# Mutating a minibinder against lipoate--protein ligase

The target is lipoate--protein ligase: MHGEYKVPGGKLVVADLRVHNGLLTDVRISGDFFLEPPEALDAINHALSGLPAEADEAQLSEAVARALPADAELFGFSPDAVAVVVRRALA

The starting minibinder is: SRRLKRLIRKFLRRKGITDEYDIERFIDIFQSKPLMVSRYKKFFGKEVSEEEVEDVLDSLSEEEFESFLEFMMERGFGDNFFRYRRRNQ

Co-folded model of the target and the binder:
Amino acid sequence: MHGEYKVPGGKLVVADLRVHNGLLTDVRISGDFFLEPPEALDAINHALSGLPAEADEAQLSEAVARALPADAELFGFSPDAVAVVVRRALA
Amino acid sequence: SRRLKRLIRKFLRRKGITDEYDIERFIDIFQSKPLMVSRYKKFFGKEVSEEEVEDVLDSLSEEEFESFLEFMMERGFGDNFFRYRRRNQ
Repeated sequence: MHGEYKVPGGKLVVADLRVHNGLLTDVRISGDFFLEPPEALDAINHALSGLPAEADEAQLSEAVARALPADAELFGFSPDAVAVVVRRALA
Repeated sequence: SRRLKRLIRKFLRRKGITDEYDIERFIDIFQSKPLMVSRYKKFFGKEVSEEEVEDVLDSLSEEEFESFLEFMMERGFGDNFFRYRRRNQ
């Protein structure tokens, strides 16, 4: 399943994922954004895996935000952008 | 800055990145003032304002700026940034 979202004033965010037993699996977030430290991307992917496929944008955004290291720096996207792109992949 | 854009293009070509779409994407995110301030502080250990950062970077020697660009590329770039858009690879 595949979704794309060009953040207004930001960068392209892409989601590739699967759904198994009603849960998100094999989640991979990518795109033209800059993210430091690099482990933050793995943290995002991990936080989204295992969530219900019915999770709304607020739930998805909150899960992403909680998973980020306290010193994470996101340029060109946001947890809200990730939530949008995941819902787009599921649509 | 025109000089900084020229140096960035030279750097990217040396790395084997010659596709104009990829070059413009890199230039666009590199122009982020908050990102430049953040990476300048981490690399040089000095504070710089968003208003000053471009001029300060433009004052670097070509060698110093290339070292800064290597530092910026060290982490956080790769499949997420220079992602192939479809291609049969």

All structures and binding changes described here are computed predictions, not experimental observations.

1. What does L35R/G76A/R85H do to the starting binder? It is expected to hurt. Binder L35, in helix 3, originally rests against target F34 and F75, while G76 in helix 5 only grazes the target and loop residue R85 has no stable contact. The candidate cannot be placed reliably on the target and is dropped. A charge beside aromatic rings is a plausible cause, though the mutations are not separated.

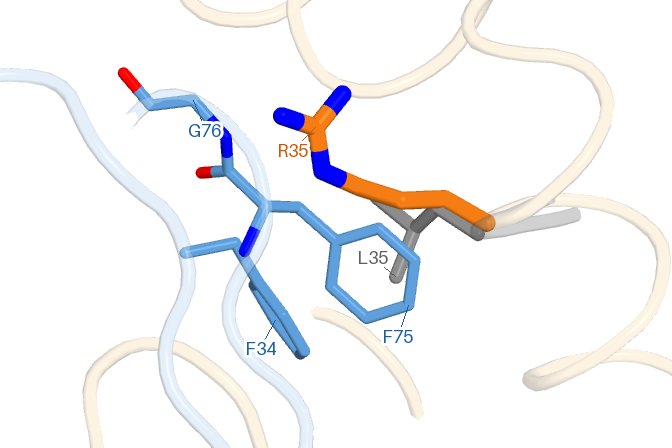
L35R overlaid on the earlier pose near target F34, F75 and G76, with the old side chain gray, the new one orange and target residues blue. Here and below, any dashes link polar atoms that lie close in one sampled model; the text counts only contacts that most of the models share.

2. How does I29M, in helix 2, fare? Predicted binding is about the same. Isoleucine lies against target K11, F33 and F34. Methionine keeps K11 and F34 but loses F33, while binder Y84 gains contact with target V14. These shifts may offset each other, and the starting design stays.

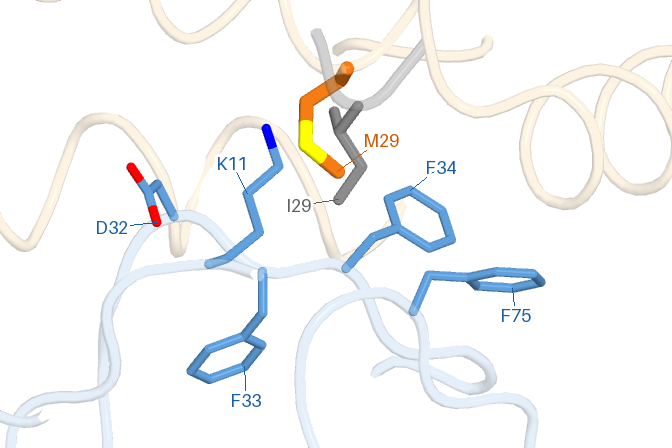
I29M beside target K11, D32, F33, F34 and F75.

3. What follows from L35E alone? Predicted binding is weaker, so leucine stays. With glutamate replacing the side chain that met target F34 and F75, no dependable pose emerges. Candidates with either charge here have now lost ground, suggesting that this aromatic patch prefers a nonpolar partner.

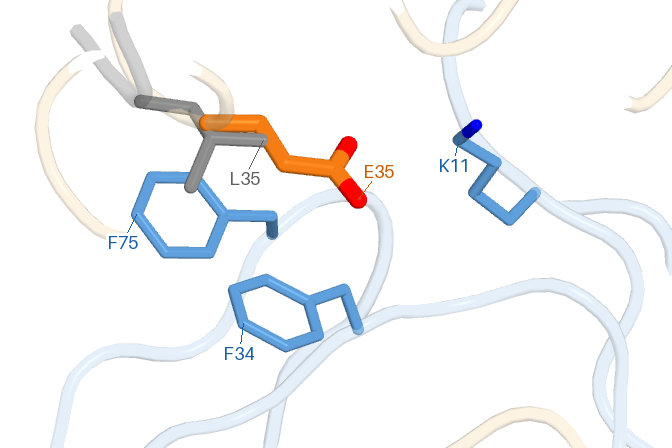
L35E with target K11, F34 and F75.

4. Does the loop mutation R83A matter? It is predicted to be tolerated, with no clear gain, and is not kept. Arginine only brushes target S30, and alanine makes no lasting contact, so the side chain seems dispensable. Elsewhere, binder D28 gains a salt bridge with target K11, and binder Y84 meets target L12 and G31.

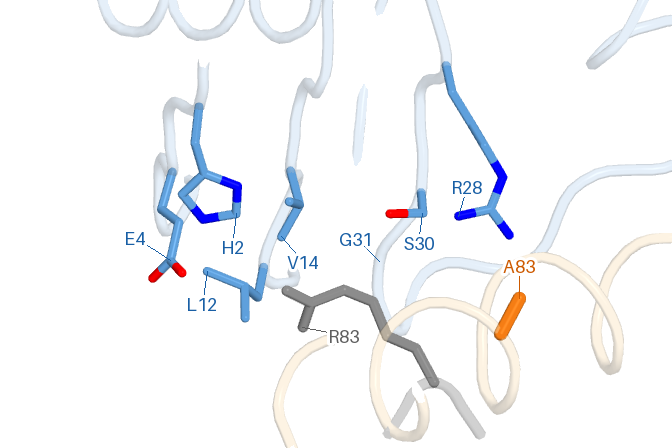
R83A with target H2, E4, L12, V14, R28, S30 and G31.

5. What is the effect of I29V/M72E/R75Y? The combination is predicted to be damaging and is dropped. Besides shortening binder I29, it alters helix 5, where M72 skims target F34 and R75 forms salt bridges with target E36 and E39 while touching P38. The new pose is uncertain. Removing a positive charge and adding a negative one near an acidic patch could be responsible, but no mutation is isolated.

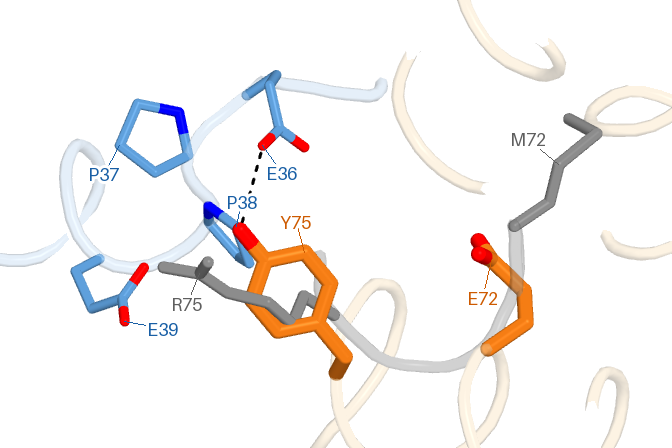
R75Y and M72E with target E36, P37, P38 and E39.

6. How does the binder respond to S38Y in helix 3? This mutation is expected to hurt, and serine stays. Its small hydroxyl side chain hydrogen-bonds to target E73, whereas the candidate has no trustworthy pose. Tyrosine carries its hydroxyl much farther out, on a ring that may not fit here.

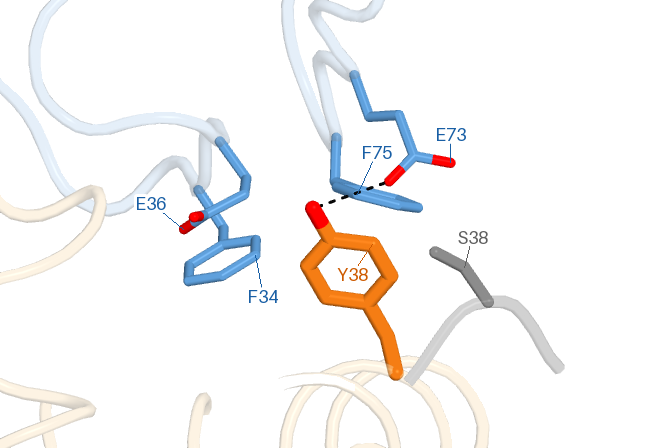
S38Y near target F34, E36, E73 and F75.

7. What does I29V do by itself? Predicted binding is stronger, making this the best design so far. Where isoleucine pressed against target K11, F33 and F34, valine only grazes K11 and D32, and the pose shifts. Binder S38 now meets target F75, binder N80 hydrogen-bonds to the backbone of target G31, and binder Y84 reaches target V14, although binder R39 loses its salt bridge with target E36. The smaller side chain may let the rest of the interface settle better. Candidate 5's loss therefore probably involves its other mutations.

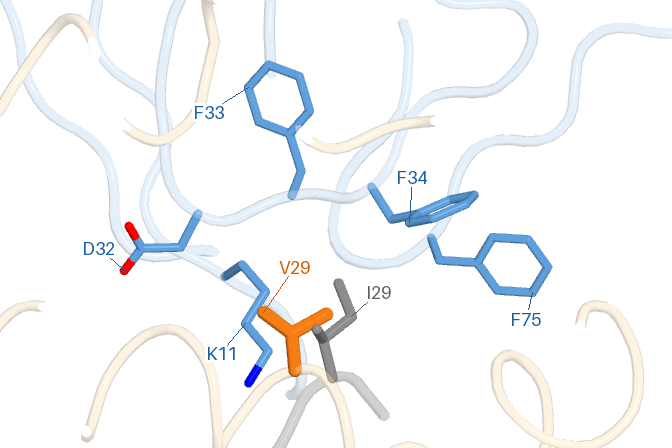
I29V beside target K11, D32, F33, F34 and F75.

8. With V29 in place, what comes of R39Y/F77L/R83H? Predicted binding is far weaker, and the set is discarded. Beforehand, binder R39 in helix 3 and F77 in helix 5 both lean on target F34, R39 pairs with target E73, and R83 lightly touches target R28. The candidate has no reliable placement. Disturbed packing around F34 and the lost charge pair are possible causes that cannot be told apart.

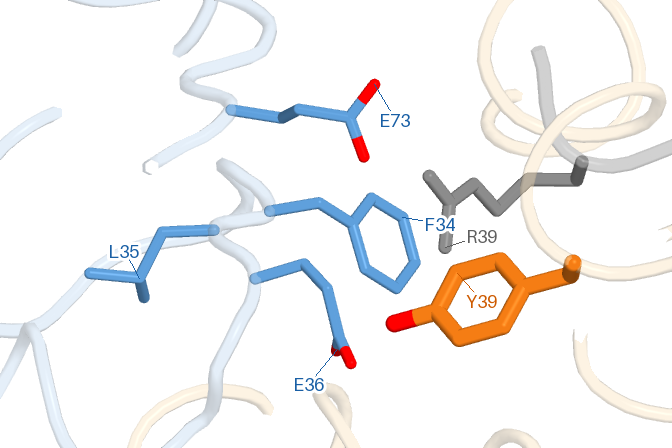
R39Y with target F34, L35, E36 and E73.

9. What happens with N80W, in the loop after helix 5? It is predicted to be tolerated, without an advantage, so asparagine stays. N80 touches target F33 and hydrogen-bonds to the backbone of target G31 and F33. Tryptophan keeps the F33 contacts and the backbone-to-backbone bond with G31, and spreads over target S30, L35, P38 and L41. The added packing may make up for reduced hydrogen bonding to G31.

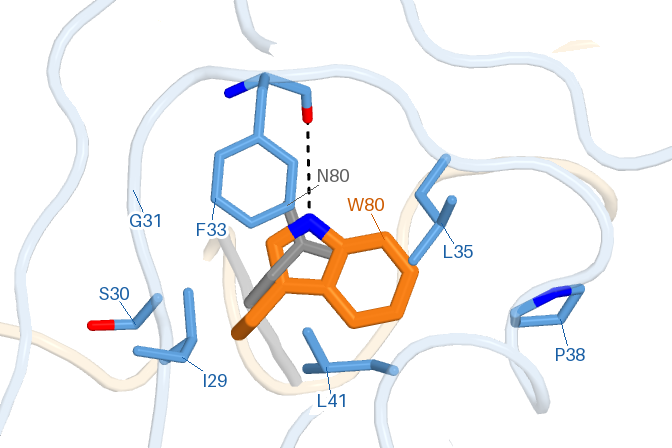
N80W among target I29, S30, G31, F33, L35, P38 and L41.

10. And N80M at the same position? Methionine is predicted to be damaging and is not adopted. No convincing pose remains to compare with asparagine's bonds to target G31 and F33. Since tryptophan is tolerated, size alone is an unlikely cause. Flexible methionine may offer neither asparagine's hydrogen bonding nor tryptophan's broad surface.

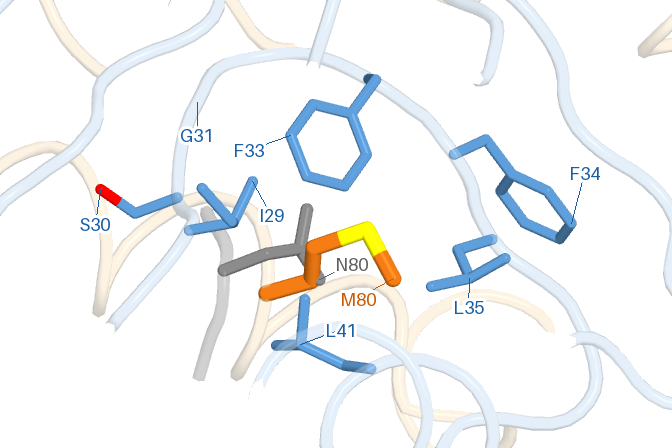
N80M overlaid on the earlier pose, with target residues including G31, F33 and L41.

11. Does K15R, in helix 1, make a difference? Predicted binding is essentially unchanged, and lysine stays. Neither side chain holds a contact with the target, and the charge is conserved. The backbone of binder D79 gains a hydrogen bond to target R28, with no evident benefit.

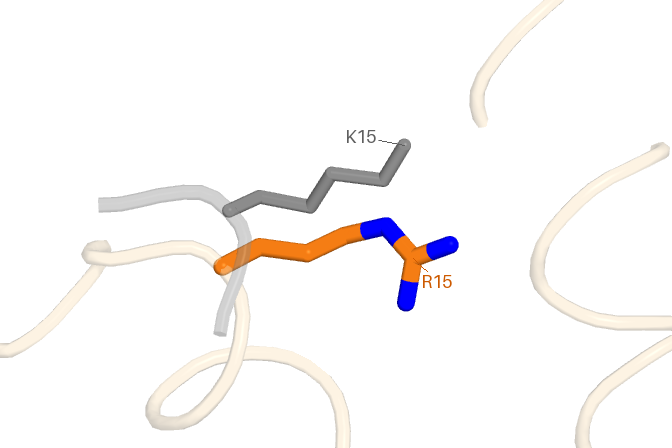
K15R, with no target residue close enough to draw.

12. How does F30V/S32E/R39Q compare? It is predicted to be advantageous and becomes the best design so far. Binder position 32, in a loop, goes from no stable contact to lying against target K11 in a salt bridge. Binder Q39 still touches target F34 but trades arginine's bridge with target E73 for a hydrogen bond to E36. Position 30, in helix 2, stays out of contact. Binder K42 also pairs with target E36, and binder N80 reaches target L41. Better charge matching is a reasonable inference, though the credit belongs to the whole set.

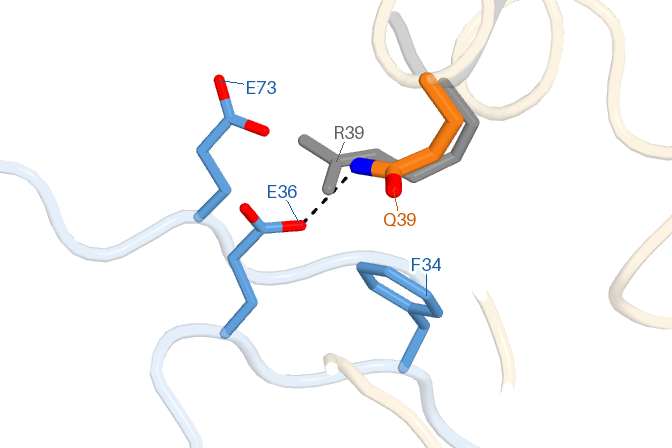
R39Q with target F34, E36 and E73.

13. What results from R25A/E32D/F77P? The set is expected to hurt greatly and is dropped. Binder R25, in helix 2, lies along target D32 in a salt bridge, while alanine scarcely reaches it. Aspartate at binder position 32 loses target K11, perhaps because it is shorter than glutamate. Proline at 77 still meets target F34, but binder G76 loses its backbone hydrogen bond with target L35, possibly through backbone distortion. Binder V29 and K42 also lose their hold on target K11 and E36, respectively. Any of these mutations could contribute.

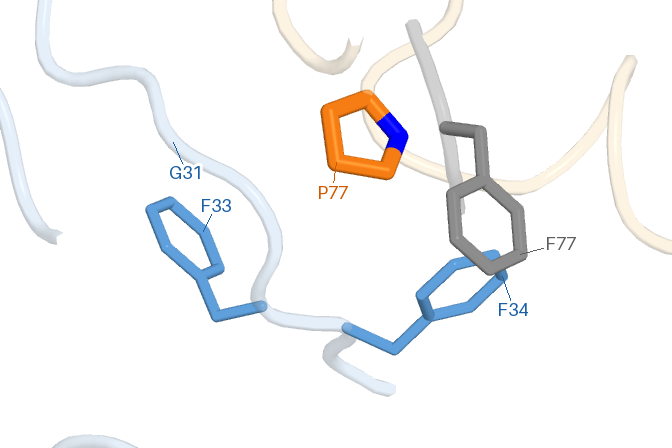
F77P near target G31, F33 and F34, with the old binder overlaid on the new pose.

14. What about E66F/M73Y/G78K? Predicted binding is stronger, and all three mutations are carried forward. Positions 66 and 73 in helix 5 and 78 in the following loop have no persistent target contact before or after. Elsewhere, binder E32 and P34 come against target F75, and binder Q39 hydrogen-bonds to target E73. The effect appears indirect, and the contacts do not reveal which mutation produces it.

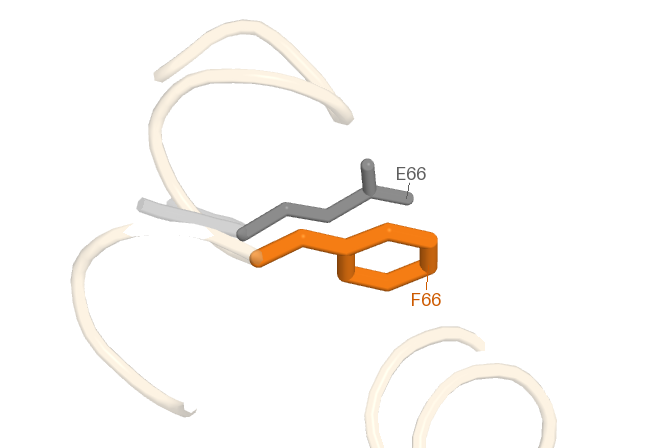
E66F, with no target residue close enough to draw.

15. Does V53I, in helix 4, change anything? It is expected to help and joins the best design so far. Neither valine nor isoleucine engages the target, although the backbone of binder R85 gains a hydrogen bond to target H2. The larger side chain might improve packing within the binder, but the contacts leave the gain largely unexplained.

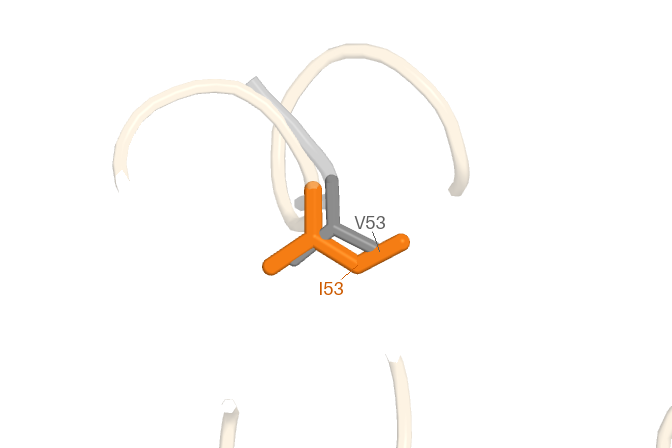
V53I, with no target residue close enough to draw.

16. How does the loop mutation F81L turn out? Predicted binding is much weaker, so phenylalanine stays. Its ring rests on target D32, whereas leucine only brushes target G31. Binder E32 also loses its packing against target K11, binder N80 its contact with target L41, and binder Y84 its hydrogen bond to target D32. The flat ring may seat this loop in a way that leucine, though also nonpolar, cannot.

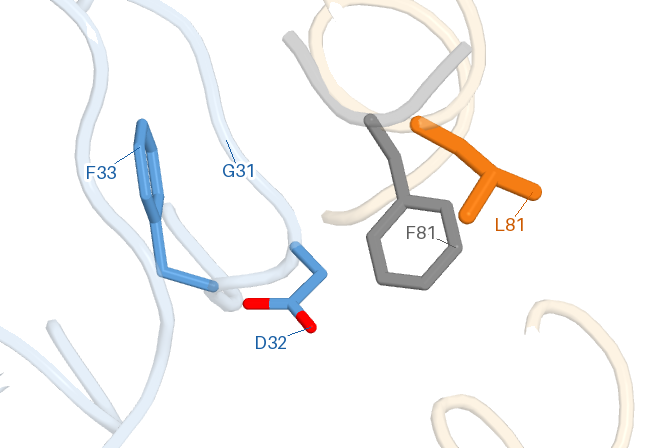
F81L beside target G31, D32 and F33.

17. What does R25M/K42R/R75I do? It is predicted to be severely damaging and is discarded. Each original residue forms salt bridges: binder R25 with target D32, K42 in helix 3 with target E36 and E73, and R75 with target E36. The candidate finds no dependable pose. Losing positive charge at 25 and 75 is a likely cause, consistent with candidates 5 and 13, although neither position is mutated alone.

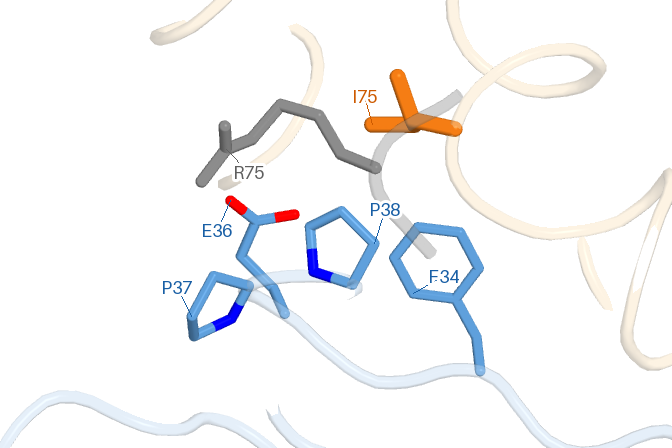
R75I with target F34, E36, P37 and P38.

The best design overall is candidate 15, which carries I29V/F30V/S32E/R39Q/V53I/E66F/M73Y/G78K and has far stronger predicted binding than the start.

Its sequence is: SRRLKRLIRKFLRRKGITDEYDIERFIDVVQEKPLMVSQYKKFFGKEVSEEEIEDVLDSLSEEEFFSFLEFMYERGFKDNFFRYRRRNQ

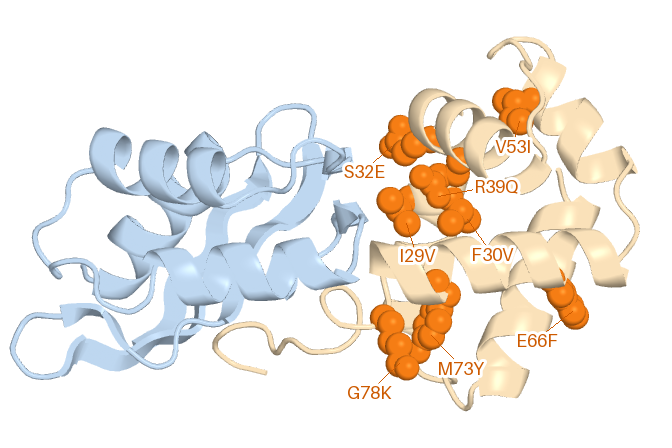
The whole final complex, with the target pale blue, the binder pale orange and side chains that differ from the start as orange spheres.

The predictions favor a binder that covers target F34 and F75 with mostly nonpolar surface and matches the surrounding charges. Binder L35, M72 and F77 supply much of that cover, joined by Q39, which also hydrogen-bonds to target E36 and E73. Positive side chains suit binder position 25, opposite target D32, and positions 42 and 75, opposite target E36. Glutamate at binder position 32 reaches target K11. Small residues are favored at 29, where valine outdoes isoleucine, and at 38, where serine bonds to target E73.

In the binder's terminal loop, the predictions favor an aromatic F81 against target D32, and asparagine or tryptophan at 80, bonded to the backbone of target G31 and F33. Binder Y84 covers target L12, V14, S30 and G31, and binder R85 to R87 extend the interface to target H2 and E4, though their individual contributions are untested. Mutations away from the interface can also be advantageous.

The predictions argue against glutamate at binder position 35, tyrosine at 38, methionine at 80 and especially leucine at 81. On the evidence of combined mutations only, they also disfavor arginine at 35 and the replacement of binder R25, R75 or F77.